A phenylalanine on one of the target's helices, with another beside it and a third a turn away, marks an aromatic patch bordered by acidic residues. The target is a CheY-like response regulator receiver domain from Euryarchaeota, and the binder is a helical protein of 72 residues. All structures and outcomes here are model predictions, so experiments might show otherwise.

Target: MAEHKGDVMIVDDDAHVRIAVKTILSDAGFHIISADSGGQCIDLLKKGFSGVVLLDIMMPGMDGWDTIRAILDNSLEQGIAIVMLTAKNAPDAKMIGLQEYVVDYITKPFDNEDLIEKTTFFMGFVRNQTGNGTTTE

Starting binder: SDEEKEDLKEFLRKMVKYLRKKLEAGEVPGQVRLAERVIPMLDKNEEMFEGDEELKKLREQIKELREELKAQ

Computed backbone of the complex, before any changes:
């Protein structure tokens, strides 16, 4: 039985970001899986992922907002909390109707403690929304 | 149960603190929707709130924070 703080998916086309997030959050006790695209994110969600999704906005082809739309179109929003990774908090027309599915934003380059704090907090949120059915028991 | 009440209190205390921090920072309005996702959970557990003044206070604080965040 693995003892960890919960599952995190990092979705970012930049390998340096994926490695940094994995290092930081694994050291903090989380289990991390990676997606290098919105499409891979969808594939992993379809396999039953539950937890915190750290989703990059600026990805080629299928960007972060496109990815959220695909999550909704496939009814994959249950059991996850989506935190967007952004260079800035500028409004984007693509976000119309999608904002309610984003629980927070983290500005890149990110602060290690801010990343850990928000991931920890929203992992708690996910557990309270799902009735705590993903570990023990 | 008392354990379930204490877990809910701890979660709500953290949620109130988080939402106040966001309100003070003037950050992205998506936090209105976060509060709105919590409120149905609170309404669903109405009987758990009977006789527990801290739970009642936390519930009202979240509803107030939702409205204050909407005003931004």
């Amino acid at each position: 039985m693995a003892e960890h703080k919960g599952d995190v998916m990092i979705v970012d086309d930049d390998a340096h970001v994926r490695i940094a997030v994995k290092t930081i959050l694994s050291d903090a006790g989380f289990h991390i899986i990676s997606a290098d695209s919105g499409g891979q994110c969808i594939d992993l969600l379809k396999k039953g992922f539950s937890g915190v999704v750290l989703l990059d906005i600026m990805m080629p082809g299928m960007d972060g907002w496109d990815t959220i739309r695909a999550i909704l179109d496939n009814s994959l929003e249950q059991g996850i909390a989506i935190v967007m990774l952004t260079a800035k908090n500028a409004p984007d027309a693509k976000m119309i109707g999608l904002q309610e599915y984003v629980v927070d934003y983290i500005t890149k380059p990110f602060d290690n403690e801010d990343l850990i704090e928000k991931t920890t907090f929203f992992m708690g949120f996910v557990r309270n929304q799902t009735g705590n059915g993903t570990t023990t028991e | 149960s008392d354990e379930e009440k204490e877990d809910l209190k701890e979660f709500l205390r953290k949620m109130v603190k988080y939402l106040r921090k966001k309100l003070e920072a003037g950050e992205v309005p998506g936090q209105v929707r976060l509060a709105e996702r919590v409120i149905p959970m609170l309404d669903k557990n109405e009987e758990m709130f009977e006789g527990d003044e801290e739970l009642k206070k936390l519930r009202e604080q979240i509803k107030e924070l939702r409205e204050e965040l909407k005003a931004q």

The binder's first two helices face the target's Phe121, Phe122 and Phe125. Every edit is to the binder, and every residue named with a number above 72 is the target's.

The first variant is Y18H+N45Q+E50K. Tyr18, in helix 1, lies against the target's Phe121 and Phe122 and hydrogen-bonds to Asp104, while Asn45 and Glu50 make no lasting contact. Computed binding goes up sharply, and all three edits are kept. His18 retains the phenylalanines but gives up Asp104, and Pro29 now reaches Gln99. The other new residues stay clear of the target, so a smaller ring that fits better is a plausible, unproven explanation.

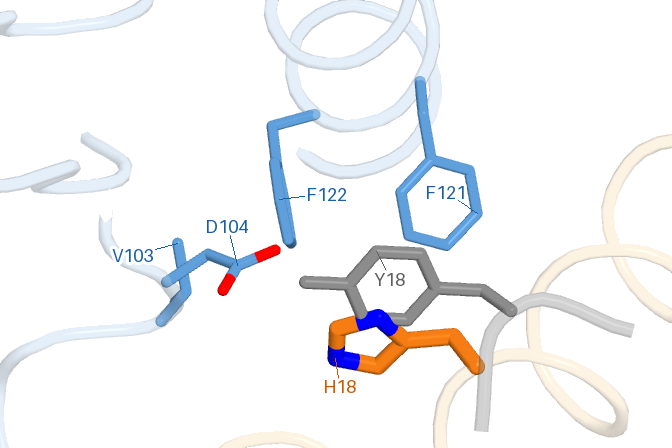
Y18H near the target's Asp104, Phe121 and Phe122, with the old side chain gray, the new one orange and target residues blue. Each close-up shows one of several predicted models, with close polar atoms joined by dashes; the text follows the consensus of the predictions, so the two can differ.

Next comes L34F+P40K, in helix 2. Leu34 rests on Phe125, and Pro40 has no stable partner. The pair is predicted to strengthen binding and is carried forward. Phe34 spans Val103, Phe121, Phe122 and Phe125, probably filling this hydrophobic patch more fully than leucine. Lys40 makes no regular contact, though replacing a helical proline could also help.

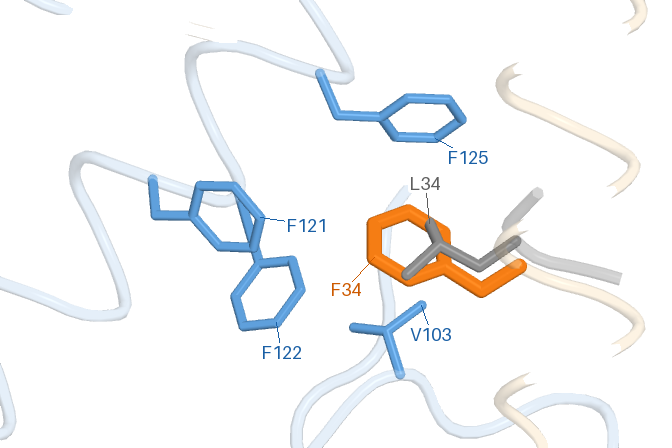
L34F with the target's Val103, Phe121, Phe122 and Phe125.

H18T+Q31D alters the histidine on Phe121 and Phe122 and a helix 2 glutamine that hydrogen-bonds to the backbone of Val103. This is expected to hurt badly and is discarded. No reliable bound structure emerges. Threonine may be too short, or aspartate may be unwelcome near the target's Asp104.

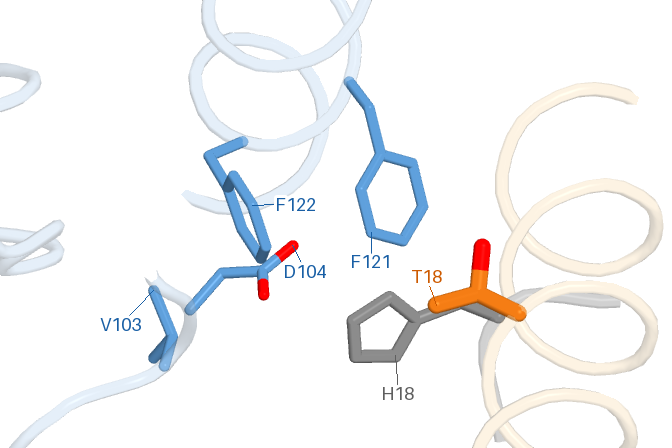
H18T, laid onto the earlier design's pose, near the target's Phe121 and Phe122.

In G30I+Q31N, the loop residue Gly30 starts with a backbone hydrogen bond to Glu100, and Gln31 with its bond to Val103. Computed binding falls steeply, so neither edit stays. Ile30 lies along Val102 through Tyr105, but Asn31 loses its hold, His18 leaves Phe122, and Lys22's salt bridge to Asp104 breaks. Added bulk may displace the binder, and asparagine may lack reach.

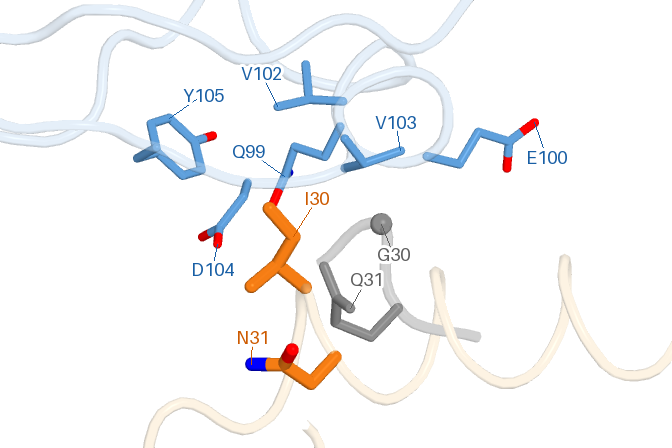
G30I+Q31N beside the target's stretch from Gln99 to Tyr105.

D7R+R33Q changes Asp7, which has no firm contact, and Arg33, which leans on Glu100 and Tyr101 from helix 2. The variant is predicted to weaken binding and is dropped. Arg7 only grazes Asn128, and Gln33 keeps Glu100 but loses Tyr101. A long, positive side chain may suit this acidic loop better.

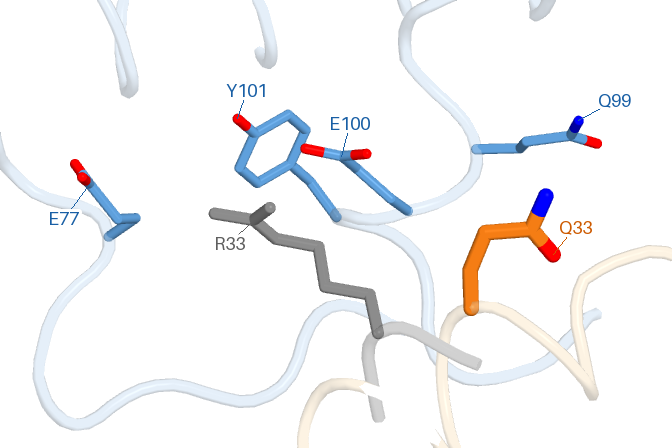
R33Q with the target's Glu77, Gln99, Glu100 and Tyr101.

R33Y+R37E replaces that same arginine along with Arg37, which lies on Phe125 and hydrogen-bonds to the backbone of Ile80. A large loss of binding is predicted, and both arginines remain. The complex cannot be modelled with confidence. Glutamate cannot donate arginine's hydrogen bond, and the more negative surface may repel the target's Glu77 and Glu100.

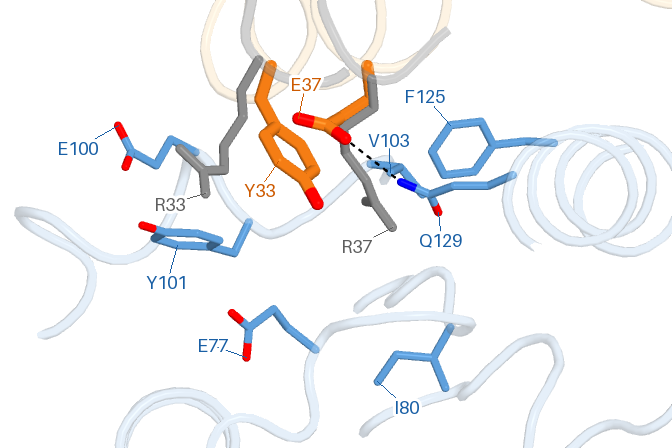
R33Y+R37E near the target's Glu77, Ile80, Glu100, Tyr101 and Phe125.

With M15Y+K44E, attention moves to Met15, which touches Phe121 from helix 1, and Lys44, which brushes Asn132. Computed binding drops a long way, and the variant is set aside. Its placement is too uncertain to read contacts from. A rigid ring may not fit where methionine bends, though the charge reversal could also matter.

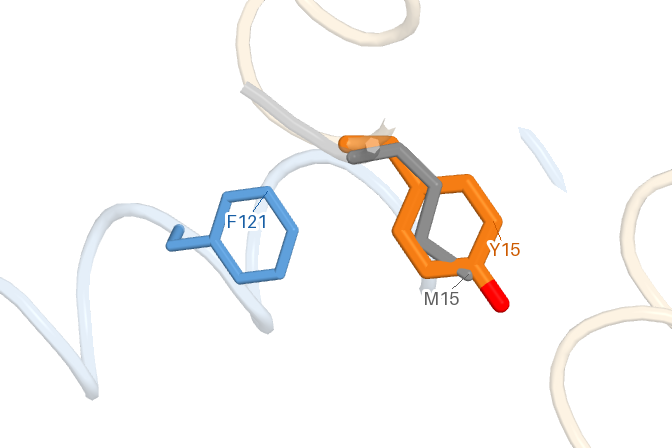
M15Y beside the target's Phe121.

M15F+K44T revisits the same residues, facing Phe121 and Asn132. It is expected to hurt greatly and is not kept. Phe15 still meets Phe121, and Thr44 loses only a marginal contact, so the contacts do not explain the result.

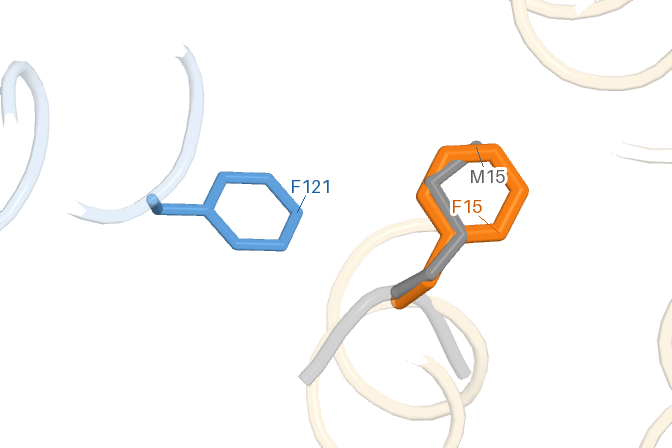
M15F beside the target's Phe121.

In E4D+F11Y+R66H, only Phe11 has steady contacts, lying across Phe121, Gly124 and Phe125 from helix 1. Computed binding goes up, making this the best design so far. Tyr11 preserves that packing and adds hydrogen bonds to the backbone of Phe121 and Phe125. Its hydroxyl is the likeliest cause, since Asp4 and His66 stay off the target.

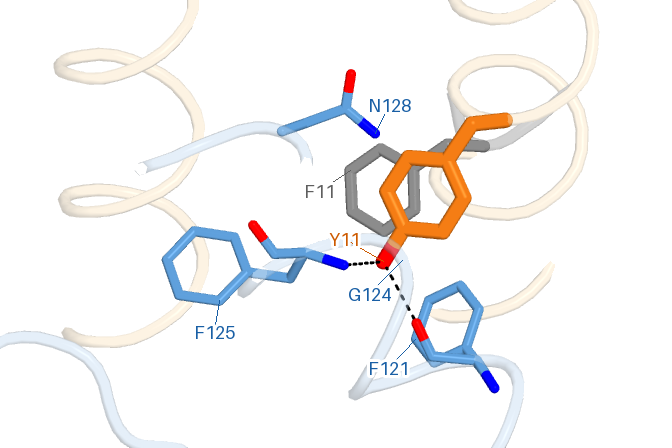
F11Y with the target's Phe121, Gly124, Phe125 and Asn128.

P29A+F34K removes the loop proline touching Gln99 and the ring among Val103 and the phenylalanines. The change is predicted to weaken binding severely and is abandoned. No dependable complex results. Burying a charge in a hydrophobic patch is probably costly, and alanine may also loosen the loop.

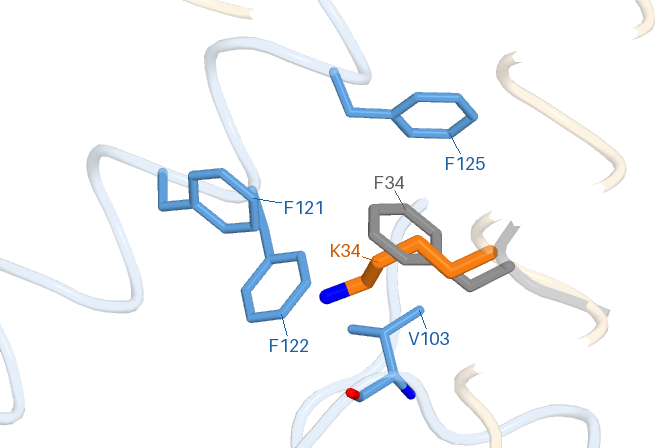
F34K, laid onto the earlier design's pose, among the target's Val103, Phe121, Phe122 and Phe125.

Y11F+F34L+Q45H restores two starting residues in place of Tyr11 and Phe34 on the aromatic patch, and replaces Gln45, which by now hydrogen-bonds to the backbone of Asn128. Computed binding goes down, and the edits are dropped. Phe11 lacks tyrosine's hydrogen bonds, Leu34 reaches only Phe125, and His45 shifts to Asn132. Any of these could contribute.

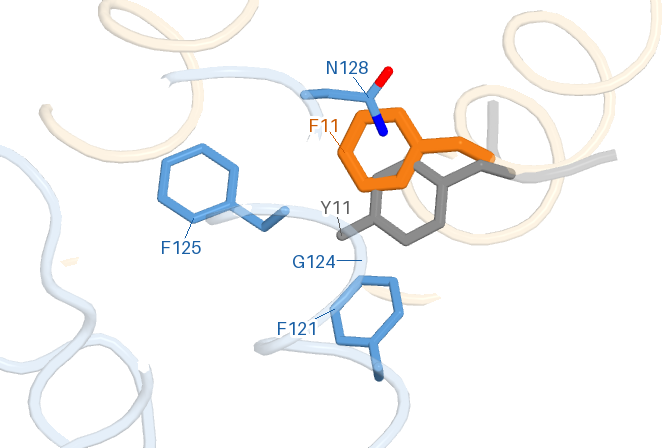
Y11F with the target's Phe121, Gly124, Phe125 and Asn128.

K14R+M15L+F34Y makes conservative swaps at Lys14 and Met15, both on Phe121, and at Phe34 in the middle of the patch. Together they are expected to hurt heavily, so none is retained. Arg14 and Leu15 still touch Phe121, but Tyr34 loses Val103, and the backbone hydrogen bonds made by Tyr11 and Arg37 disappear. A hydroxyl at 34 or a branch at 15 may push the helices out of position.

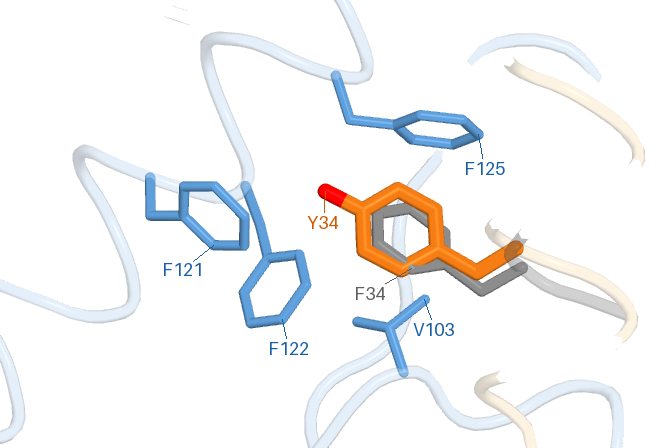
F34Y with the target's Val103, Phe121, Phe122 and Phe125.

Y11F+F34L again takes away Tyr11's hydroxyl and Phe34's ring from the patch, this time sparing Gln45. Predicted binding weakens, and the best design so far stands. The same hydrogen bonds and packing vanish at 11 and 34, and Met41 leaves Phe125. The two reversions thus suffice for a loss without Q45H, although their shares remain unknown.

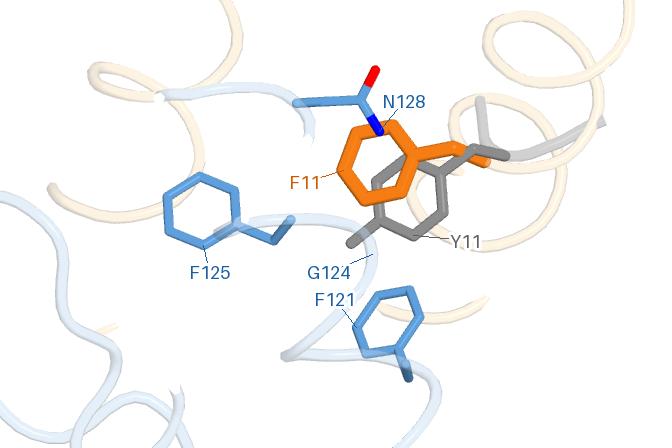
Y11F near the target's Phe121, Gly124 and Phe125.

L8A+P29R+R33M alters Leu8, which skims Asn128, Pro29 on Gln99, and Arg33 on Glu100 and Tyr101. Computed binding plunges, and the variant goes no further. Arg29 and Met33 keep the old partners, yet Tyr11 loses its hydrogen bond to Phe121 and Met41 slips off Phe125. Proline's rigidity or the charge at 33 may help seat the whole binder.

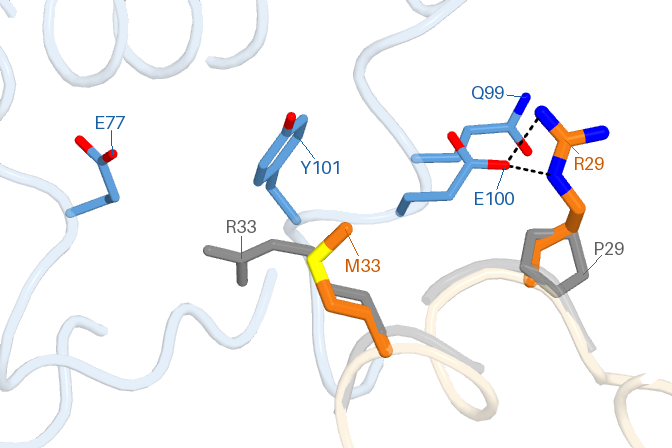
P29R+R33M with the target's Glu77, Gln99, Glu100 and Tyr101.

Y11F+F34M replaces the tyrosine bonded to the target's backbone and the phenylalanine at the patch's center. This is expected to hurt and is not adopted. Met34 reaches Val103, Phe122 and Phe125 but misses Phe121, and the hydrogen bonds from positions 11 and 37 are lost. Methionine may be an incomplete substitute for a ring, but the missing hydroxyl clouds the comparison.

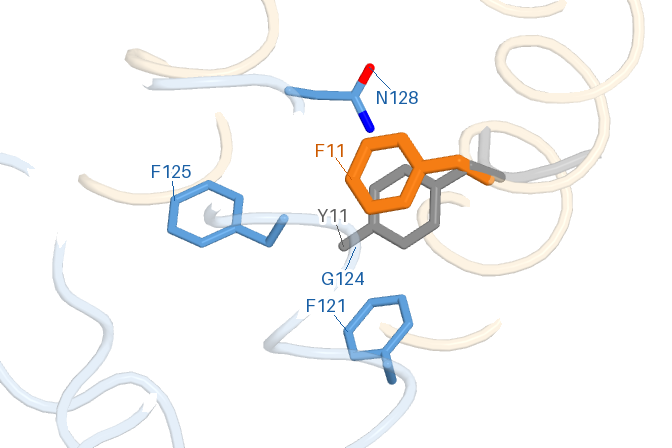
Y11F beside the target's Phe121, Phe125 and Asn128.

G30T+F34V enlarges Gly30, now in faint contact with Gln99, Glu100 and Val102, and shrinks Phe34 on the aromatic patch. Binding is predicted to weaken greatly, and both edits are discarded. Thr30 meets Val102 and Tyr105, Val34 touches only Val103, and Tyr11 loses its hydrogen bonds. The likely picture is a crowded loop beside an underfilled patch.

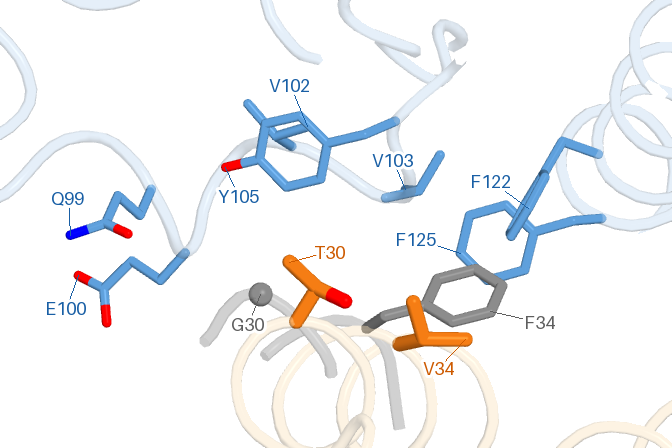
G30T+F34V with the target's Val102, Val103, Tyr105, Phe122 and Phe125.

The best design overall carries E4D+F11Y+Y18H+L34F+P40K+N45Q+E50K+R66H. Its computed binding is far stronger than that of the starting binder, and its interface is modelled with confidence.

Final binder: SDEDKEDLKEYLRKMVKHLRKKLEAGEVPGQVRFAERVIKMLDKQEEMFKGDEELKKLREQIKELHEELKAQ

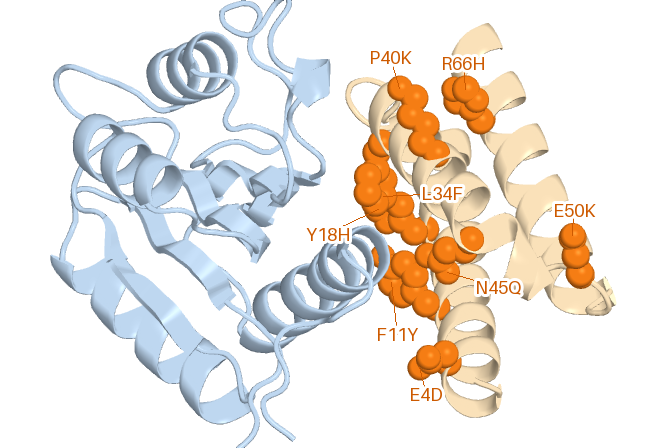
The whole final complex, with the target pale blue, the binder pale orange and side chains that differ from the start as orange spheres.

Because edits always come in groups, the preferences at single positions are inferences. The predictions favor close coverage of the target's phenylalanines, with phenylalanine at binder position 34, a compact histidine ring at 18, a flexible methionine at 15, and tyrosine at 11 to combine packing with backbone hydrogen bonds. Lys14, Val38 and Met41 complete this layer.

Around it, they favor long polar side chains: Lys22 pairing with Asp104, Arg33 along Glu100 and Tyr101, and Gln31, Arg37 and Gln45 reaching the backbone of Val103, Ile80 and Asn128, respectively. The binder's loop fares best with Pro29 and Gly30. The changes to avoid, on these predictions, are bulk at 30, rings or branching at 15, a smaller, charged or hydroxyl-bearing residue at 34, shorter side chains at 31, and loss of the arginines facing the target's acidic edge.